# Nanobody mutants against 2-oxoglutarate ferredoxin oxidoreductase subunit gamma

Target, bacterial 2-oxoglutarate ferredoxin oxidoreductase subunit gamma: MPENRASASMHHEVIIAGFGGQGVLTLGSTLAEAAVLEGREVVWTPAYGAEMRGGPSFCTVIVSSSAIGSPVVASADTAIIMDRLSLPKYQRQVRPNGALLVNSSLVDTAEITAAARWYAIRANHLAEEVGDARTANMVMLGAFLALTRLVRVEAVVEALRHTLPARRHHLIPLNEAALAAGDRALAASAV

Starting nanobody, numbered sequentially like the target: QVQLQESGGGLVQPGGSLRLSCAASGDTSNIQGMGWYRQAPGHQRELVAVKAKDGGRIYTESVKGRFTISRDNARKMVYLQMNSLKPEDTAVYYCNARVSRRLLPLDGEDGYWGQGTQVTVSS

All structures and binding effects below, however plausible, were computed rather than measured.

## Mutant 1: R57->T, R101->S, D110->Y

In the starting binder, the first template, CDR2 residue R57 formed a salt bridge with target E41 and backbone hydrogen bonds with R40 and V42. In CDR3, R101 paired with target E158 and touched H162, while D110 had no steady partner.

The variant behaved as a severely compromised binder in the prediction. No reliable pose emerged. Losing the arginines' charge pairs was a plausible cause, though the changes could not be separated.

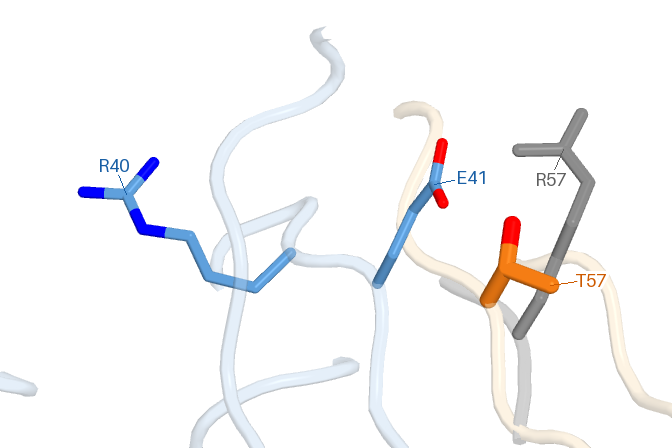
R57->T near target R40 and E41, with the old side chain gray, the new one orange and target residues blue. In every panel, a dashed line is a polar contact in that particular model; the text goes by what most predictions agree on, which may be fewer bonds.

## Mutant 2: I58->L

Binder I58, in CDR2, lay against target V36 and V42, where a helix meets a strand.

The change was annotated as probably giving a better binder. L58 kept these contacts and reached target W44, so its different branching may have covered more of this hydrophobic patch. It became the template.

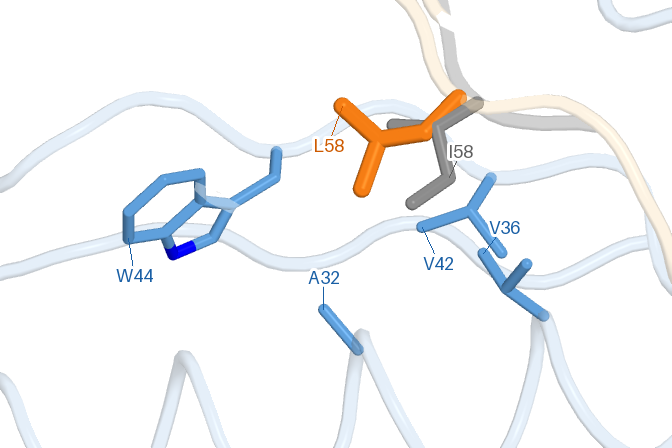
I58->L with target A32, V36, V42 and W44.

## Mutant 3: R57->Y

Binder R57 both rested on target E41 and paired with its charge.

Under R57->Y, predicted binding was far worse. The model could not place the binder with confidence. Tyrosine offers packing surface but no positive charge, which suggested that the salt bridge mattered.

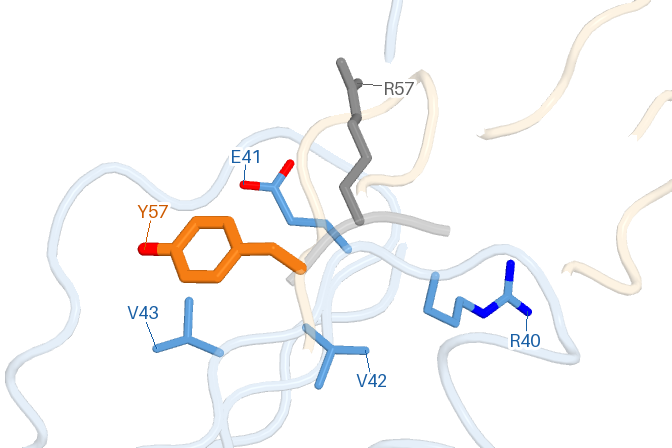
R57->Y with target R40, E41, V42 and V43.

## Mutant 4: D54->S, R57->T, V99->L

Binder D54, in CDR2, grazed target L37, R57 engaged R40 through V42, and V99 in CDR3 had no steady contact.

Once these changes were introduced, the binder was predicted to be much weaker. S54 gained a hydrogen bond to the target V36 backbone and contact with L37, while L99 stayed uninvolved. T57 kept its backbone bonds but lost E41, and the backbone bonds from binder G56 to target V36 and binder G65 to target I68 disappeared. These losses apparently outweighed the gains.

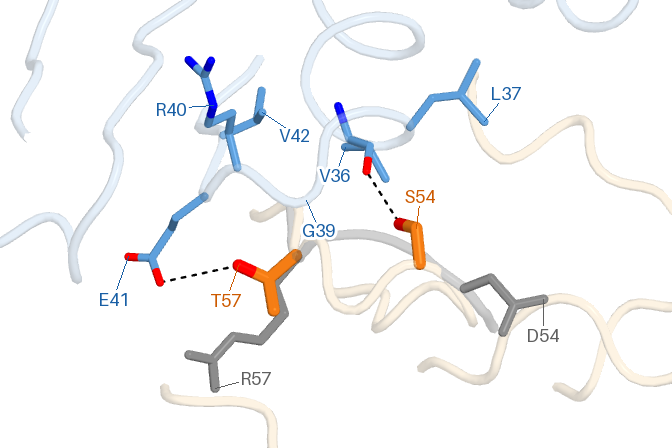
R57->T and D54->S with target V36, L37 and G39 through V42.

## Mutant 5: L58->I, L103->F, L106->N

Binder L58 touched target V36, V42 and W44. In CDR3, L103 lay against target E33 and V36, its backbone hydrogen-bonded to E33, and L106 leaned on W44.

With these changes, predicted affinity rose sharply. Yet I58 and N106 both gave up W44, and F103 retained only the backbone bond to E33 and the packing on V36. The contacts did not explain the gain, and no single change could yet be credited. This mutant became the template.

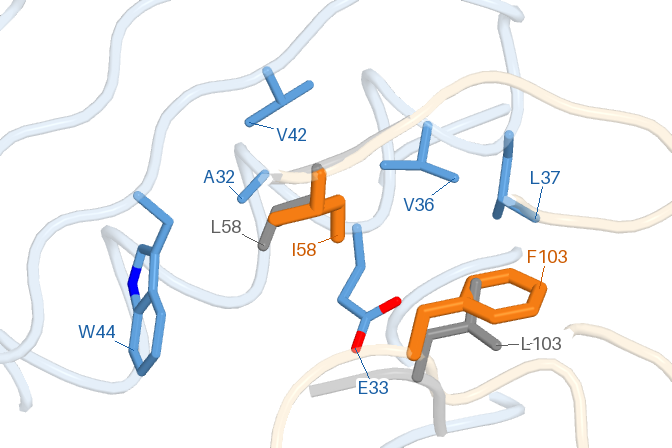
L58->I and L103->F with target A32, E33, V36, L37, V42 and W44.

## Mutant 6: I58->L, R101->S, F103->S

Binder I58 covered target V36 and V42, R101 engaged E158 and H162, and F103 sat on V36.

This variant was modelled as a badly compromised binder. Its pose was uncertain. The serines removed a charge pair and a large hydrophobic surface, and either loss could have loosened CDR3.

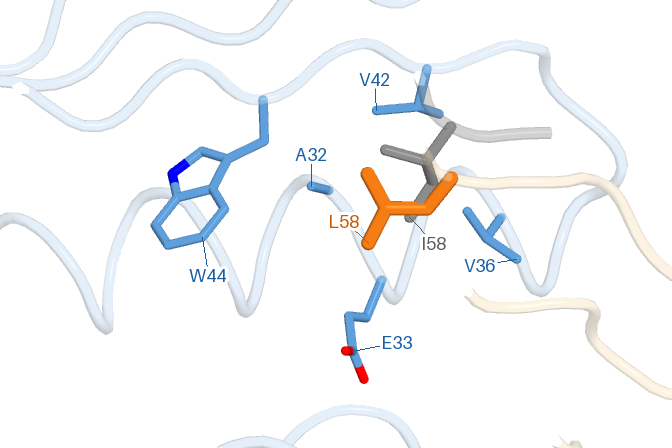
I58->L with target A32, E33, V36, V42 and W44.

## Mutant 7: G56->T

Binder G56, in CDR2, made a backbone hydrogen bond with the backbone of target V36.

The annotation was a probable large loss of binding. No dependable pose was found. Glycine allows close approach and unusual backbone angles, and a branched threonine may have allowed neither.

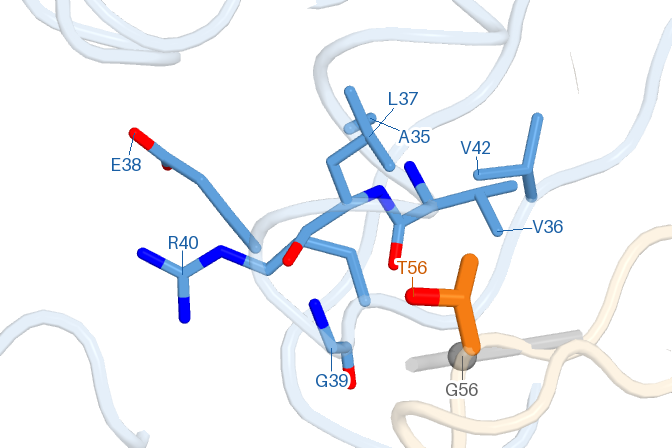
G56->T laid onto the template's pose, with target A35 through R40 and V42.

## Mutant 8: R57->F, F103->D, L104->M

Binder R57 paired with target E41, and F103 covered V36. L104, in CDR3, nestled among target S29, E33 and W44, with a backbone bond to E33.

Under these changes, computed binding was far worse. The complex had no well-defined arrangement. Besides the loss of the E41 charge pair, an aspartate near target E33 might have been repelled, though neither effect was isolated.

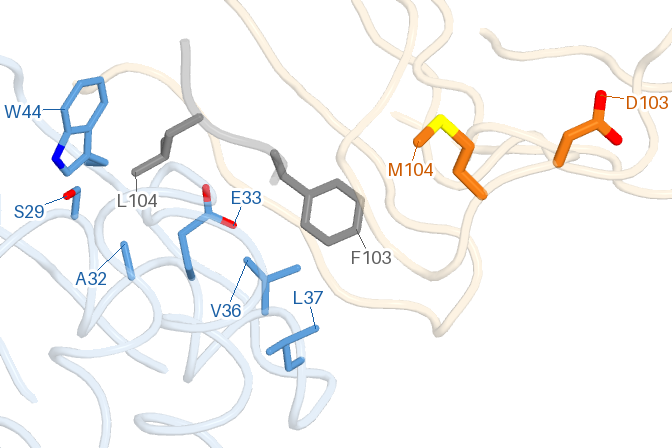
L104->M and F103->D laid onto the template's pose, with target S29, A32, E33, V36, L37 and W44.

## Mutant 9: R57->W

The backbone of binder R57 bonded to target R40 and V42, and its side chain paired with E41.

Once R57->W was introduced, the binder was expected to be weaker. The pose shifted: W57 lay on target E41 and V43, with backbone bonds to V42 and W44. Binder G55 now bonded to target V42, G56 lost V36, and I58 moved from V36 and V42 to W44 and P46. CDR2 seemed to have slid along the strand, with aromatic packing an inadequate substitute for the salt bridge.

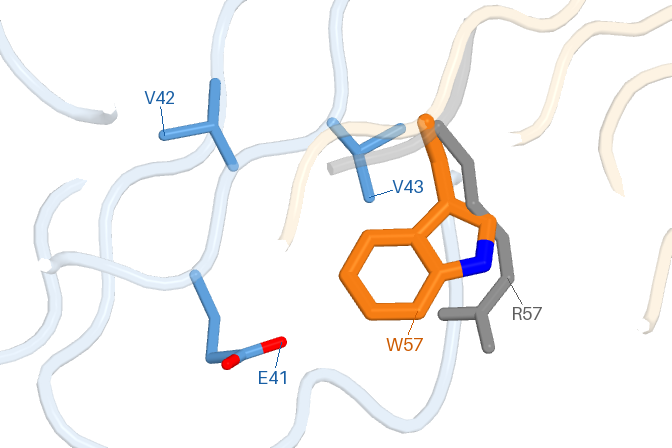
R57->W with target E41, V42 and V43, the old binder laid onto the mutant's pose.

## Mutant 10: A52->L, G56->Y, L104->P

Binder A52, in CDR2, only brushed target V36, G56 bonded to the V36 backbone, and L104 contacted S29, E33 and W44.

With these changes, predicted affinity fell. In a different pose, Y56 spread over target A32, E33, V36, V42 and W44, L52 skimmed E33, and P104 had no steady contact. Proline cannot donate a backbone hydrogen bond, and the tyrosine's packing apparently did not make up for the original arrangement.

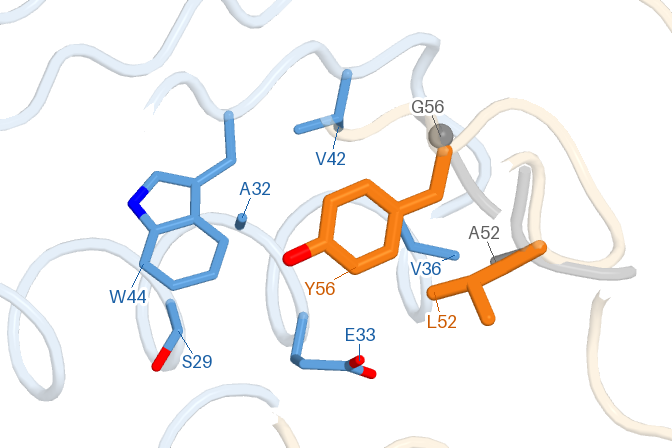
G56->Y and A52->L with target S29, A32, E33, V36, V42 and W44, the old binder laid onto the mutant's pose.

## Mutant 11: F103->N

Binder F103 rested on target V36 while its backbone bonded to E33.

Variant F103->N was predicted to behave as a much poorer binder. It produced no convincing pose. Asparagine could still supply the backbone bond, so the likely problem was a small polar side chain facing valine.

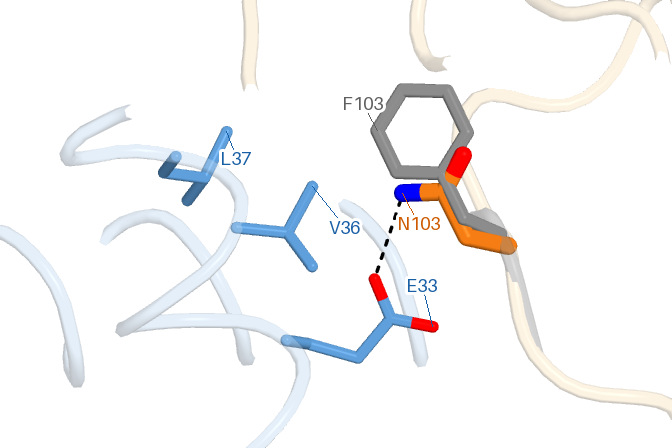
F103->N with target E33, V36 and L37.

## Mutant 12: R102->E

Binder R102, in CDR3, lay against target T163 and hydrogen-bonded to its backbone.

The change was annotated as probably giving a far worse binder. Its placement was unresolved. Glutamate cannot donate arginine's side-chain hydrogen bonds, and its charge probably suited a surface bearing target E33 and E158 poorly.

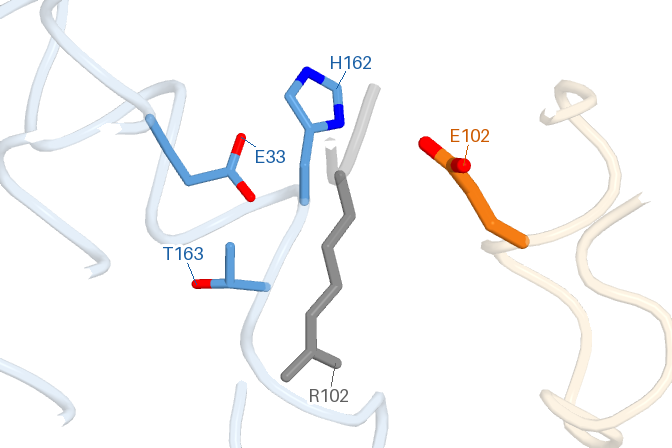
R102->E laid onto the template's pose, with target E33, H162 and T163.

## Mutant 13: G56->S, F103->Y, L104->S

Binder G56 and F103 both met target V36, and L104 packed among S29, E33 and W44.

Under these changes, modelled binding was much worse. No trustworthy pose resulted. Crowding at position 56 or lost hydrophobic contact at 104 could have been responsible, so the tyrosine could not be judged separately.

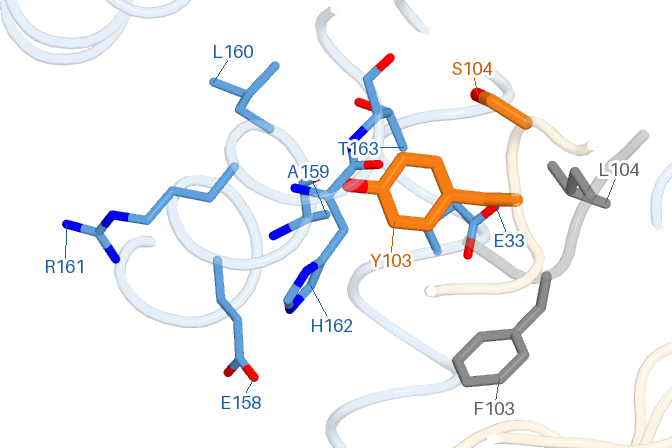
F103->Y and L104->S laid onto the template's pose, with target E33 and E158 through T163.

## Mutant 14: I58->G, R102->K, L104->W

Binder I58 covered target V36 and V42, R102 held T163, and L104 sat between W44 and the helix bearing S29 and E33.

Once these changes were introduced, the prediction was for a far weaker binder. The pose could not be established. Glycine removed hydrophobic packing and tryptophan may have been too bulky, leaving it unknown whether lysine alone could replace R102.

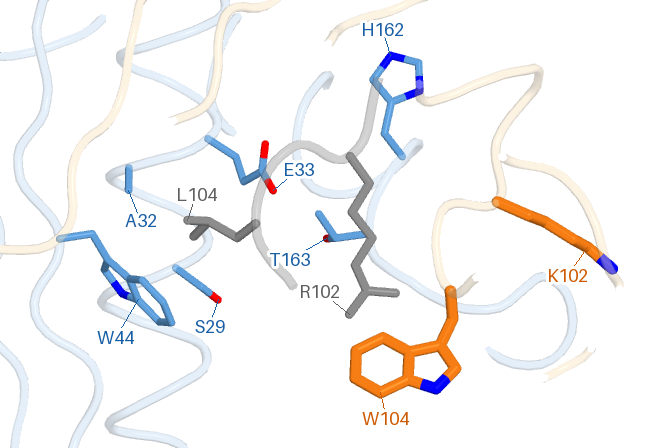
L104->W and R102->K laid onto the template's pose, with target S29, A32, E33, W44, H162 and T163.

## Mutant 15: L104->F

Binder L104 occupied the space bounded by target S29, E33 and W44.

With L104->F, computed affinity dropped steeply. The binder had no reliable position. Hydrophobicity alone seemed insufficient here, and the rigid ring probably fitted less well than leucine.

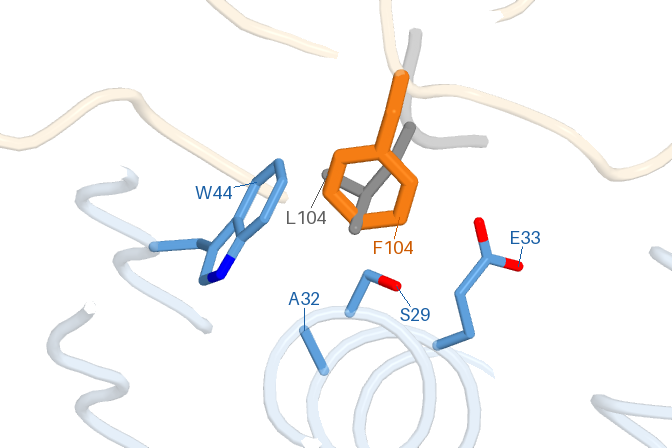
L104->F with target S29, A32, E33 and W44.

## Mutant 16: I58->L

Binder I58 touched target V36 and V42, now in a template carrying F103 and N106.

Variant I58->L behaved about like the template in the prediction. L58 again reached target W44. Binder E61 gained a backbone bond to W44, and R101 and L104 picked up target L37 and A32, respectively. The extra contacts brought no clear benefit, so leucine's earlier advantage apparently depended on its background. The template kept I58.

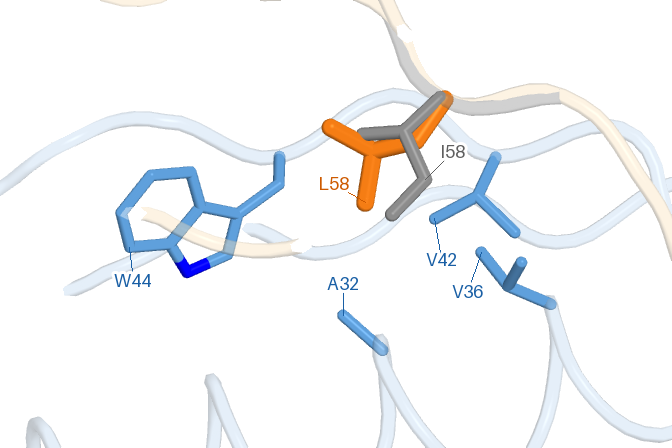
I58->L with target A32, V36, V42 and W44.

## Mutant 17: F103->L

This change restored the starting residue where binder F103 packed against target V36 and bonded to E33.

The annotation was a probable major loss of binding. L103 kept the same contacts, so they did not explain the difference; the ring may have fitted the helix surface better. This isolated reversal pointed to F103 as an important part of the gain in mutant 5.

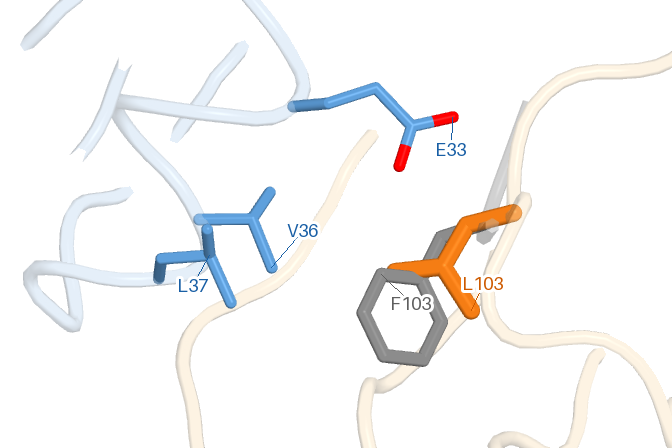
F103->L with target E33, V36 and L37.

## Mutant 18: G55->L, I58->T, R102->L

Binder G55, in CDR2, lightly touched target V36 and G39, I58 covered V36 and V42, and R102 bonded to the T163 backbone.

Under these changes, predicted binding was far worse. No credible pose emerged. Added bulk at 55, polarity at 58 and a lost hydrogen-bond donor at 102 were all possible causes.

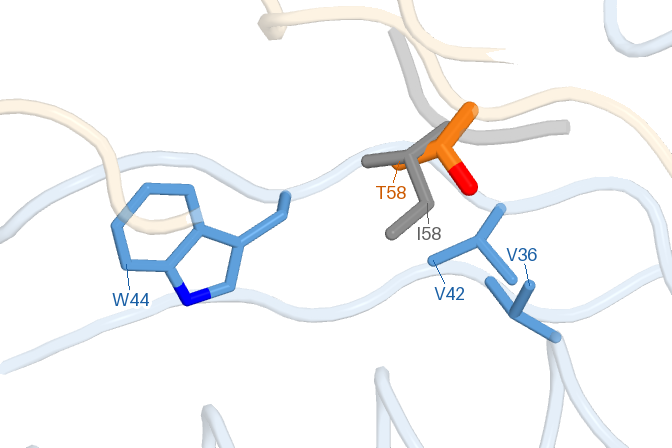
I58->T laid onto the template's pose, with target V36, V42 and W44.

## Final design and target preferences

Mutant 5 was the best design overall. It differed from the start by L103->F and L106->N and was predicted to bind far better, with a confidently modelled interface.

Final sequence: QVQLQESGGGLVQPGGSLRLSCAASGDTSNIQGMGWYRQAPGHQRELVAVKAKDGGRIYTESVKGRFTISRDNARKMVYLQMNSLKPEDTAVYYCNARVSRRFLPNDGEDGYWGQGTQVTVSS

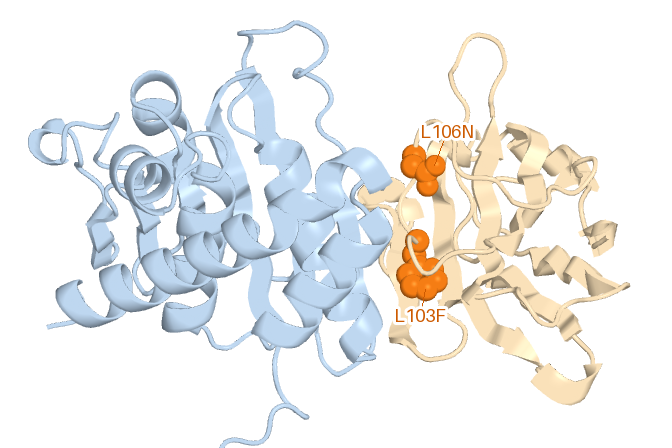
The whole final complex, with the target pale blue, the binder pale orange and side chains that differ from the start as orange spheres.

The predictions favored a CDR2 that paired with the target through its backbone: G56 with target V36, R57 with R40 and V42, and Y59 with V42 and W44. Glycine was preferred at 56, arginine at 57 opposite target E41, and isoleucine or leucine at 58 over target V36 and V42. Framework residues E61, K64 and G65 extended the interface to target V43, T45, I68 and P71, but were never varied.

In CDR3, the predictions favored R102 against target T163, phenylalanine at 103 on V36, and leucine at 104 among S29, E33 and W44, with P105 also on W44. R101 paired with target E158, though it was only replaced alongside other changes, and the contribution of N106 was never isolated.

The changes to avoid, by these predictions, were adding a side chain at 56, removing the charge at 57, reversing it at 102, putting a smaller residue at 103, and putting an aromatic ring at 104. Extra contacts alone did not reliably improve predicted binding.